The target is an OmpA-like domain-containing protein from bacteria.

Target sequence: MKNNFLRSALVLFLTLSLTGCTFIFQKGRRSDAQKIEELSAQLDELSRSKGMLEQKLSQEINDKQIKLQMMEKGLVITVVGDLLFDSGKSKIRSEAYPLLDKVSAILKDNMAQFNIGIEGHTDNIPIKHSGWKSNWELSTSRALSVLHYLVKDQGISPERLSAIGYGEYRPVASNDSKDGRKQNRRVEIVILPNVTKVKGGETPKPEQLKEPEENLK

Starting binder sequence: DDNLEYYDYKRFFDEDIGYYFDKYIYLYRDPDDPDYYLLYITYKVRKKDSDEYDYTYTFRTRLKDD

Backbone model:
């Protein structure tokens, strides 16, 4: 264990000797191996889809109309709320349809196996003039408007879709500035892996896992 | 590390989007419930010509040891 060559050789040796997926699966645990392979294939597709979306939506990304992020909950397409809706309204503006059409085409063609969560978000400005009882109602109605458009106008299967309104309580930027509030006024279209998440427990953080790193450069 | 039961690493390249994917699989025995595994699948993603990763993503799930 005296230098990086020994560590690199150990990592290569471990990766070669761990080709024994057969160790875990030898004893008739084919359902575990099959489940891991299925999850792995879904995640491979989801990770590649981010790159495809970046290419197809490059103009909208450059214009800061959308943002793409891989997050723990899935692949997140964030759409600026001011593009989608007029102030205090939940009706989708016609200017937003070309973007939603592009997103819908990808959801139908490349991501048909995934469920889709629509999440509505507001800034912290209280409702005064629009007739909504709270930012919860506004954000939920906005999420539903997007959901209805994807179903009725774009033909996405209703079984794949859900809508949630978070009101003002999931900010991504400071509500103390105009720019931060603009970022918080958004819809997140979340492409969900088709798996059950680890329930409630405190799982170890991934950054605490040992990873083979190449330190030889 | 004492609980690590399986580890795998694979790199693949997507020619259509020009990205490399470094994929890591870790399977741990759940320290809180030995009837379960904790599965981690991490992707480190970069463009072909870049020295830096564009993003890292880790999927986490729990599997019952049947």
């Amino acid at each position: 264990m005296k230098n990086n060559f020994l560590r690199s050789a150990l990592v290569l040796f471990l990766t070669l000797s761990l080709t024994g997926c057969t160790f875990i699966f030898q004893k008739g645990r084919r359902s575990d191996a099959q489940k891991i392979e299925e999850l792995s294939a879904q995640l491979d597709e989801l990770s590649r889809s981010k790159g495809m979306l970046e290419q197809k939506l490059s103009q909208e990304i450059n214009d800061k109309q959308i943002k793409l992020q891989m997050m723990e909950k899935g692949l997140v397409i964030t759409v600026v709320g001011d593009l989608l809706f007029d102030s205090g309204k939940s009706k989708i503006r016609s200017e937003a349809y070309p973007l939603l059409d592009k997103v819908s085409a990808i959801l139908k063609d490349n991501m048909a196996q995934f469920n889709i969560g629509i999440e509505g978000h507001t800034d912290n400005i209280p409702i005064k003039h629009s007739g909504w009882k709270s930012n919860w109602e506004l954000s939920t109605s906005r999420a539903l408007s997007v959901l209805h458009y994807l179903v009725k106008d774009q033909g996405i299967s209703p079984e794949r879709l859900s809508a949630i309104g978070y009101g003002e309580y999931r900010p991504v930027a400071s509500n103390d500035s105009k720019d931060g509030r603009k970022q918080n006024r958004r819809v997140e279209i979340v492409i969900l892996p088709n798996v059950t998440k680890v329930k409630g427990g405190e799982t170890p953080k991934p950054e605490q896992l040992k990873e083979p790193e190449e330190n030889l450069k | 590390d004492d609980n690590l039961e399986y580890y795998d690493y694979k790199r693949f390249f997507d020619e259509d989007i020009g990205y490399y994917f470094d994929k890591y699989i870790y399977l741990y025995r759940d320290p809180d419930d030995p009837d379960y595994y904790l599965l981690y699948i991490t992707y480190k993603v970069r463009k072909k010509d870049s020295d830096e990763y564009d993003y890292t993503y880790t999927f986490r799930t729990r599997l019952k040891d049947d």

All structures and binding effects described here are computed predictions, not measurements.

## Trial 1: Lys23

With tyrosine in place of the binder's Lys23, the predicted grip on the target is far looser than before. The lysine hydrogen-bonds to target Ser40 and lies against Asp44, forming a salt bridge. The variant cannot be placed reliably, so blaming the loss of these bonds is an inference. The starting design remains the incumbent, the best design so far.

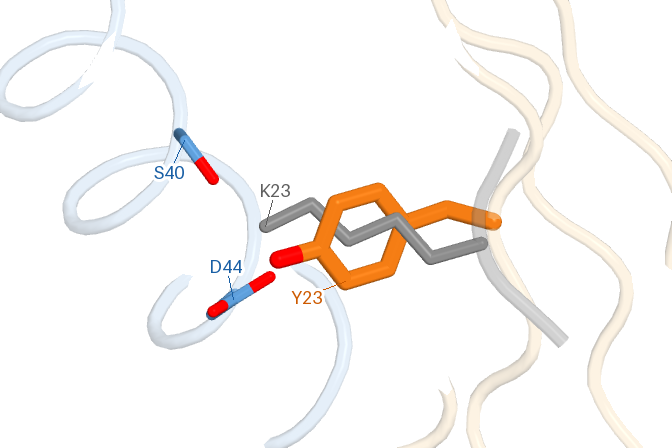
Tyrosine (orange) in place of Lys23 (gray), overlaid on the earlier pose, with target Ser40 and Asp44 in blue. Each close-up shows one of several predicted models, with close polar atoms joined by dashes; the text counts only contacts that most of the models share.

## Trial 2: Lys23

This trial puts glutamate in place of Lys23, and modelled binding is weaker than the incumbent's. The hydrogen bond to target Ser40 survives, but a negative charge now faces Asp44. The binder shifts, its Lys10 pairing with Asp44 and its Tyr6 and Ile25 reaching target Ile36, without making up the loss. Both substitutions suggest that position 23 benefits from a positive charge.

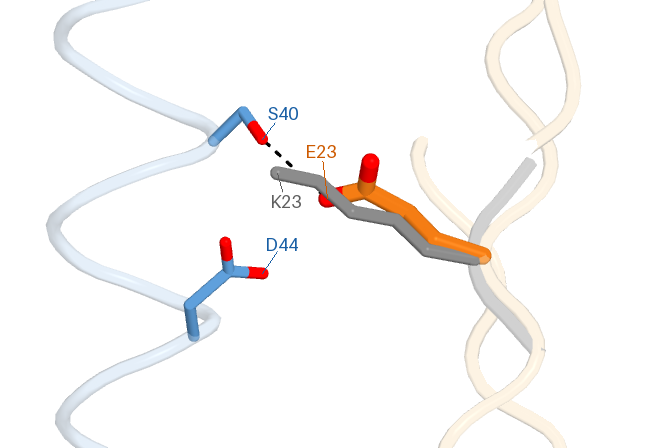
Glutamate in place of Lys23, with target Ser40 and Asp44.

## Trial 3: Tyr43

With phenylalanine in place of Tyr43, the design is predicted to bind far less strongly than the incumbent. The tyrosine hydrogen-bonds to the target backbone at Ser40 and Asp44, and to the Asp44 side chain. Phenylalanine still rests against target Leu43 and Asp44 and adds Ser47, but lacks the hydroxyl for those bonds, the likely cause of the drop. The pose also shifts, parting binder Ile17 from target Arg48.

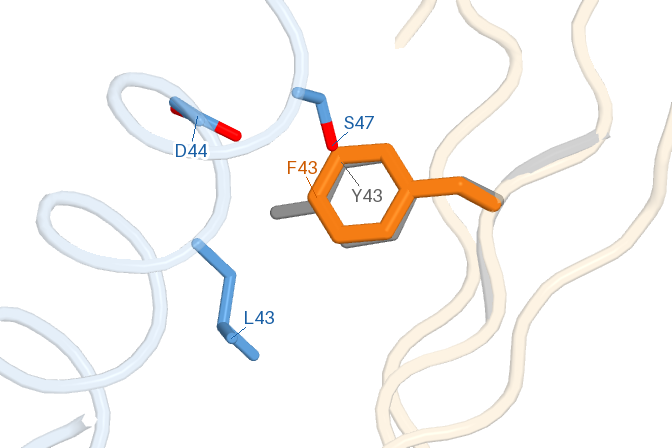
Phenylalanine in place of Tyr43, with target Leu43, Asp44 and Ser47.

## Trial 4: Tyr40

Phenylalanine in place of Tyr40 leaves the computed grip about as tight as before. The tyrosine lies against target Pro204 and Leu209, whereas phenylalanine finds no lasting partner. That packing appears to contribute little, and the incumbent stays.

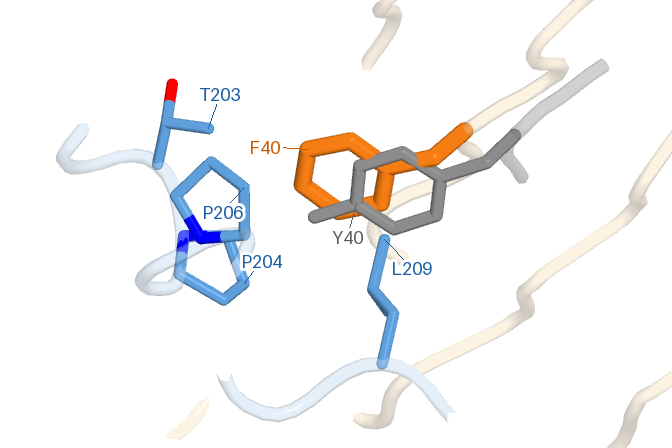
Phenylalanine in place of Tyr40, with target Thr203, Pro204, Pro206 and Leu209.

## Trial 5: Tyr26

Here the substitution is glutamate in place of Tyr26, and predicted binding is on par with the incumbent's. The ring's contacts with target Leu209 and Glu211 disappear. In the shifted pose, binder Tyr40 meets target Pro212 and hydrogen-bonds to the Lys210 backbone, which may compensate. Tyr26 is retained.

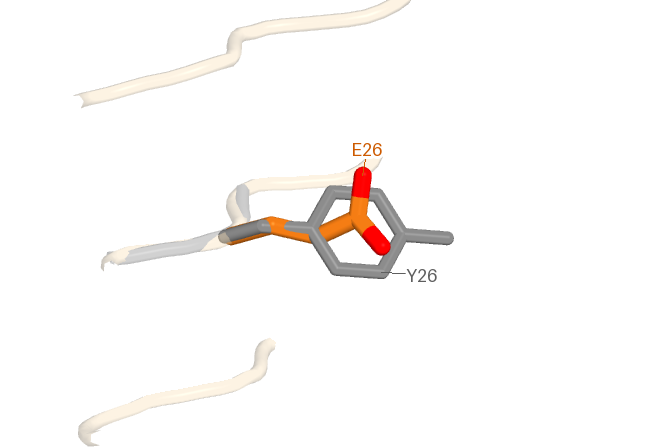
Glutamate in place of Tyr26, with no target residue near enough to draw.

## Trial 6: Asp66

With glutamate in place of Asp66, the design is expected to bind about as strongly as the incumbent. The aspartate ends the binder chain near the like charge of target Asp32, while the longer glutamate only grazes target Lys35. The pose moves and binder Tyr26 reaches target Pro212, but with no net gain the substitution is set aside.

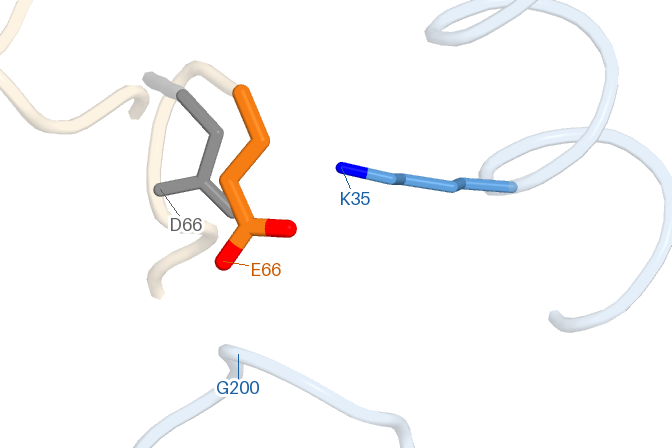
Glutamate in place of Asp66, with target Lys35 and Gly200.

## Trial 7: Tyr7

Phenylalanine in place of Tyr7 makes the modelled grip neither noticeably tighter nor looser. As the binder shifts, this first-strand ring trades target Pro212 for Leu216. One nonpolar contact seems to serve as well as the other, and the incumbent stands.

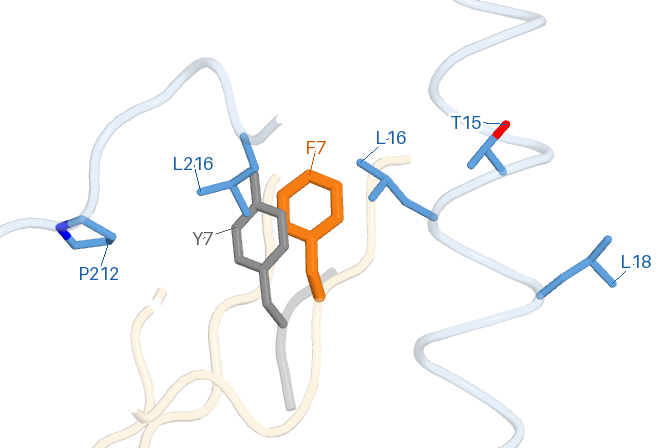
Phenylalanine in place of Tyr7, with target residues including Pro212 and Leu216.

## Trial 8: Tyr55

This variant has arginine in place of Tyr55, and its predicted binding is far weaker than the incumbent's. The tyrosine, on the fourth strand, sits against target Lys50 and Met70. Arginine gives up that packing and brings a positive charge close to Lys50. It forms a salt bridge with target Glu54, but binder Tyr19 loses its hydrogen bond to that residue, and binder Tyr57 swaps packing against target Met71 for a hydrogen bond to Ser47. Lost packing and repulsion probably outweigh the gains.

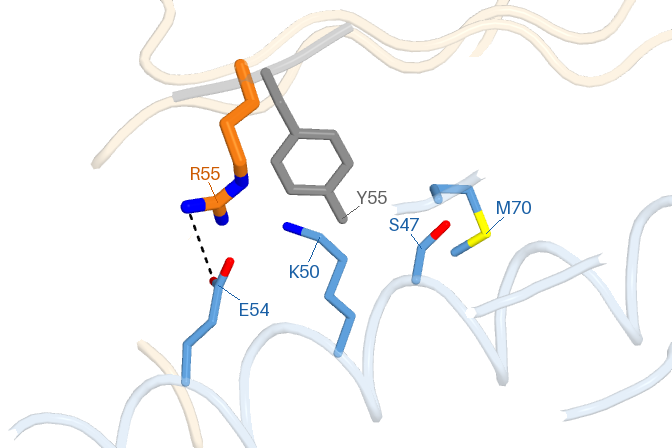
Arginine in place of Tyr55, with target Ser47, Lys50, Glu54 and Met70.

## Trial 9: Tyr9

With leucine in place of Tyr9, the design is computed to bind less strongly than the incumbent. The tyrosine has no consistent target contact, while leucine touches target Glu214 in a shifted pose. These contacts do not explain the decline.

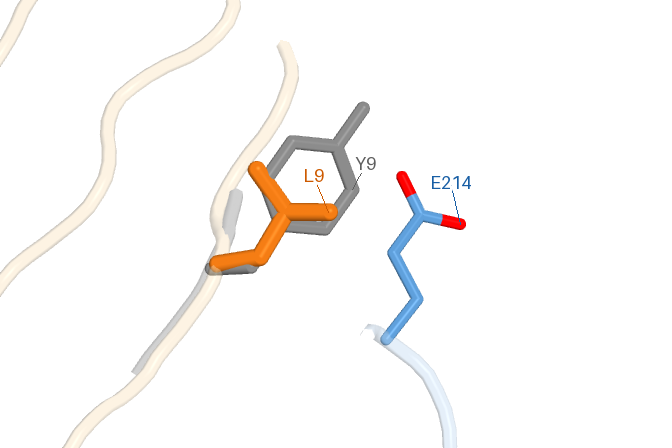
Leucine in place of Tyr9, with target Glu214.

## Trial 10: Asp65

Lysine in place of Asp65 makes the predicted grip tighter than before. The aspartate, in the binder's terminal loop, forms a salt bridge with target Arg29 but also sits near the negative Asp32. Lysine gives up the bridge and only brushes Asp32. Next door, binder Asp66 settles against target Ser31, hydrogen-bonds to it and gains a backbone hydrogen bond to Asp32. Reduced repulsion may let the loop seat better. This variant becomes the incumbent.

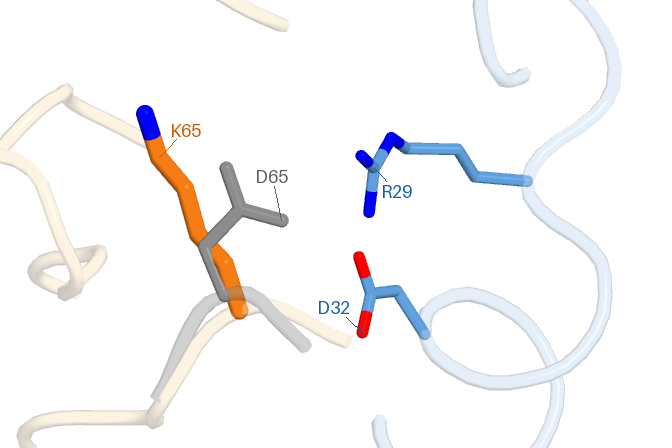
Lysine in place of Asp65, with target Arg29 and Asp32.

## Trial 11: Asn3

This trial adds aspartate in place of Asn3, and modelled binding is on par with the new incumbent's. Neither side chain in this loop engages the target steadily. Binder Asp66 loses its packing against target Asp32 at no evident cost. The substitution is not kept.

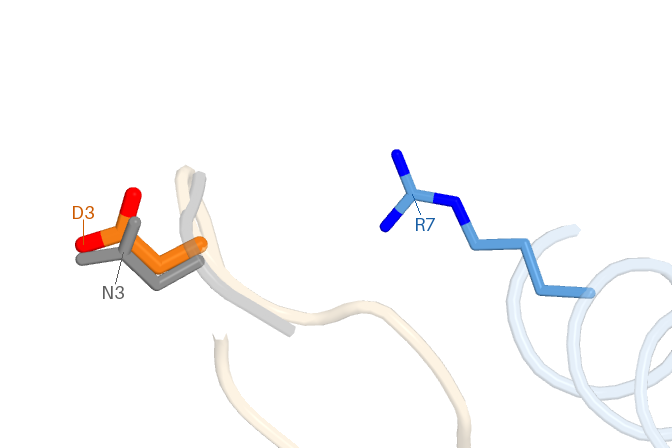
Aspartate in place of Asn3, with target Arg7.

## Trial 12: Binder Arg29

With glutamine in place of the binder's Arg29, the design is predicted to bind about as strongly as the incumbent. This second-strand position makes no lasting target contact either way. The pose shifts so that binder Tyr37, instead of Asp66, leans on target Asp32, apparently an even trade. The arginine stays.

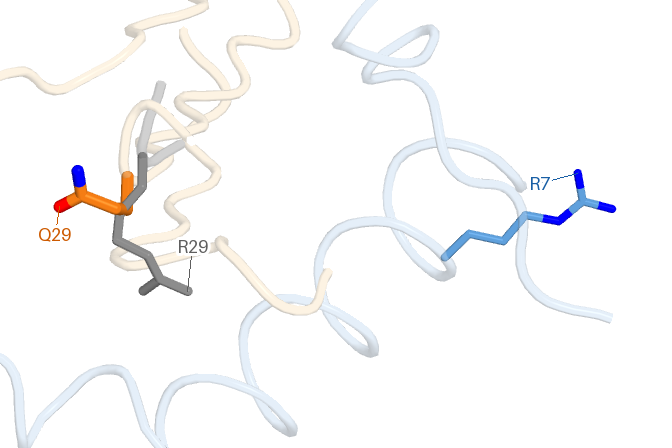
Glutamine in place of binder Arg29, with target Arg7.

## Trial 13: Tyr7

Glutamate in place of Tyr7 leaves the computed grip much as it was. In the incumbent, the tyrosine only skims target Leu216, and glutamate meets Asn215 just as lightly. Together with the phenylalanine result, this suggests a tolerant position at the interface's edge. Tyr7 is retained.

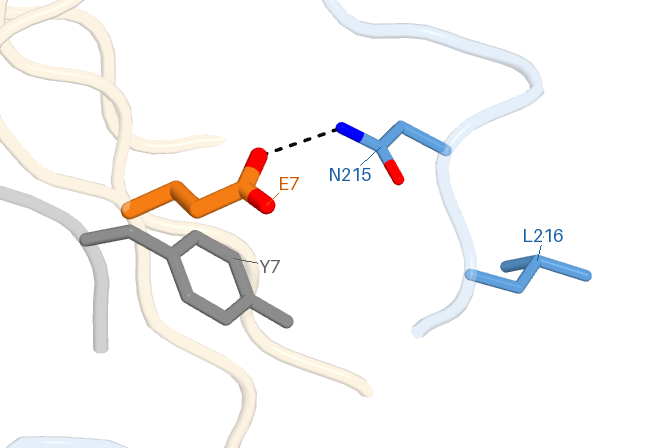
Glutamate in place of Tyr7, with target Asn215 and Leu216.

## Trial 14: Asp66

Here the substitution is glutamine in place of Asp66, and predicted binding is level with the incumbent's. Glutamine keeps the packing against target Ser31 and Asp32 and a backbone hydrogen bond to Asp32. Losses include the hydrogen bond to Ser31, the salt bridge to target Lys35, and binder Tyr19's bond to target Glu54. Removing the repulsion with Asp32 may offset these. The incumbent is unchanged.

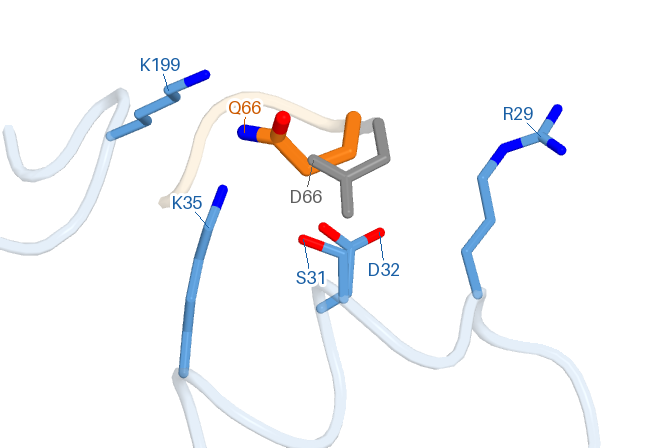
Glutamine in place of Asp66, with target residues including Ser31, Asp32 and Lys35.

## Trial 15: Asp1

With threonine in place of Asp1, the design is expected to bind about as strongly as the incumbent. The aspartate has no steady partner, and threonine makes only glancing contact with target Lys210. This end of the binder seems to matter little, and Asp1 stays.

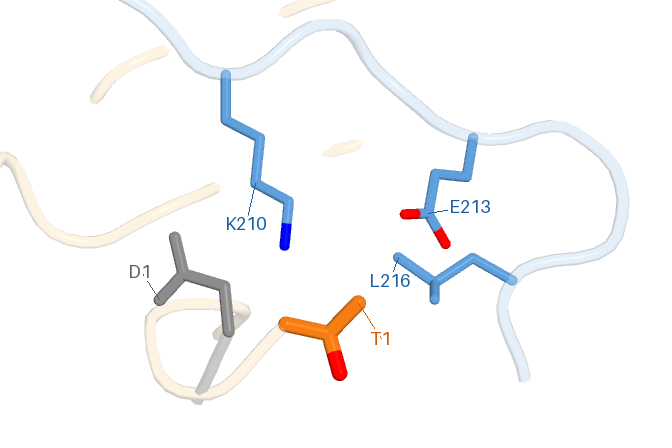
Threonine in place of Asp1, with target Lys210, Glu213 and Leu216.

## Trial 16: Tyr55

Tryptophan in place of Tyr55 makes the modelled grip tighter than before. It preserves the packing against target Lys50 and Met70 and extends it to Ser47. Given the arginine result, this patch seems to prefer a broad, uncharged ring that can cover methionine and the hydrocarbon stem of lysine. The substitution is carried forward.

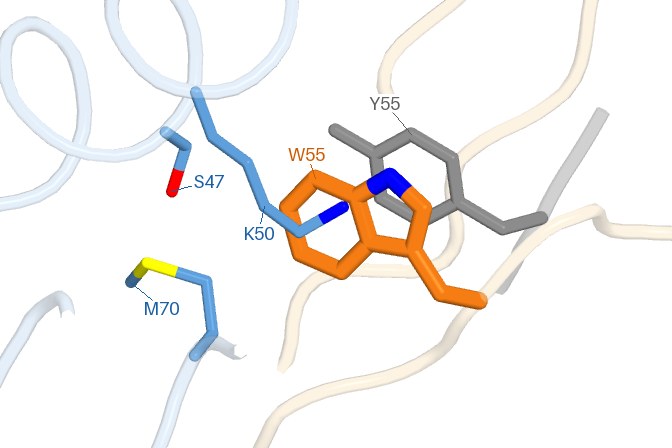
Tryptophan in place of Tyr55, with target Ser47, Lys50 and Met70.

## The resulting design

The best design has lysine in place of Asp65 and tryptophan in place of Tyr55, and is predicted to bind far more strongly than the starting design.

Final binder sequence: DDNLEYYDYKRFFDEDIGYYFDKYIYLYRDPDDPDYYLLYITYKVRKKDSDEYDWTYTFRTRLKKD

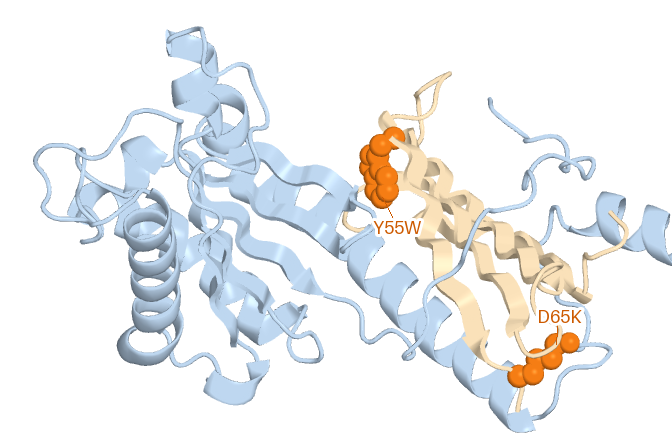
The final complex, with the target pale blue, the binder pale orange, and binder Trp55 and Lys65 as orange spheres.

## What this target wants from a binder

The predictions favor a sheet laid along the target's helical stretch from Ser31 to Gln55. On the binder, they favor a positive lysine at 23 and a tyrosine with its hydroxyl at 43, both engaging target Ser40 and Asp44, plus a large aromatic at 55. At 65, near target Asp32, they prefer lysine to aspartate.

In the confidently modelled final interface, binder Phe12, Ile17 and Phe21 gather around target Arg48, binder Leu27, Leu39 and Leu63 meet target Ile36, and binder Ile41 and Phe59 cover target Leu43. These nonpolar residues look useful, though none is tested by substitution.

The predictions argue against an acid or tyrosine at 23, removing the hydroxyl at 43, arginine at 55 and, for unclear reasons, leucine at 9. The substitutions tried at binder positions 1, 3, 7, 26, 29, 40 and 66 make little predicted difference.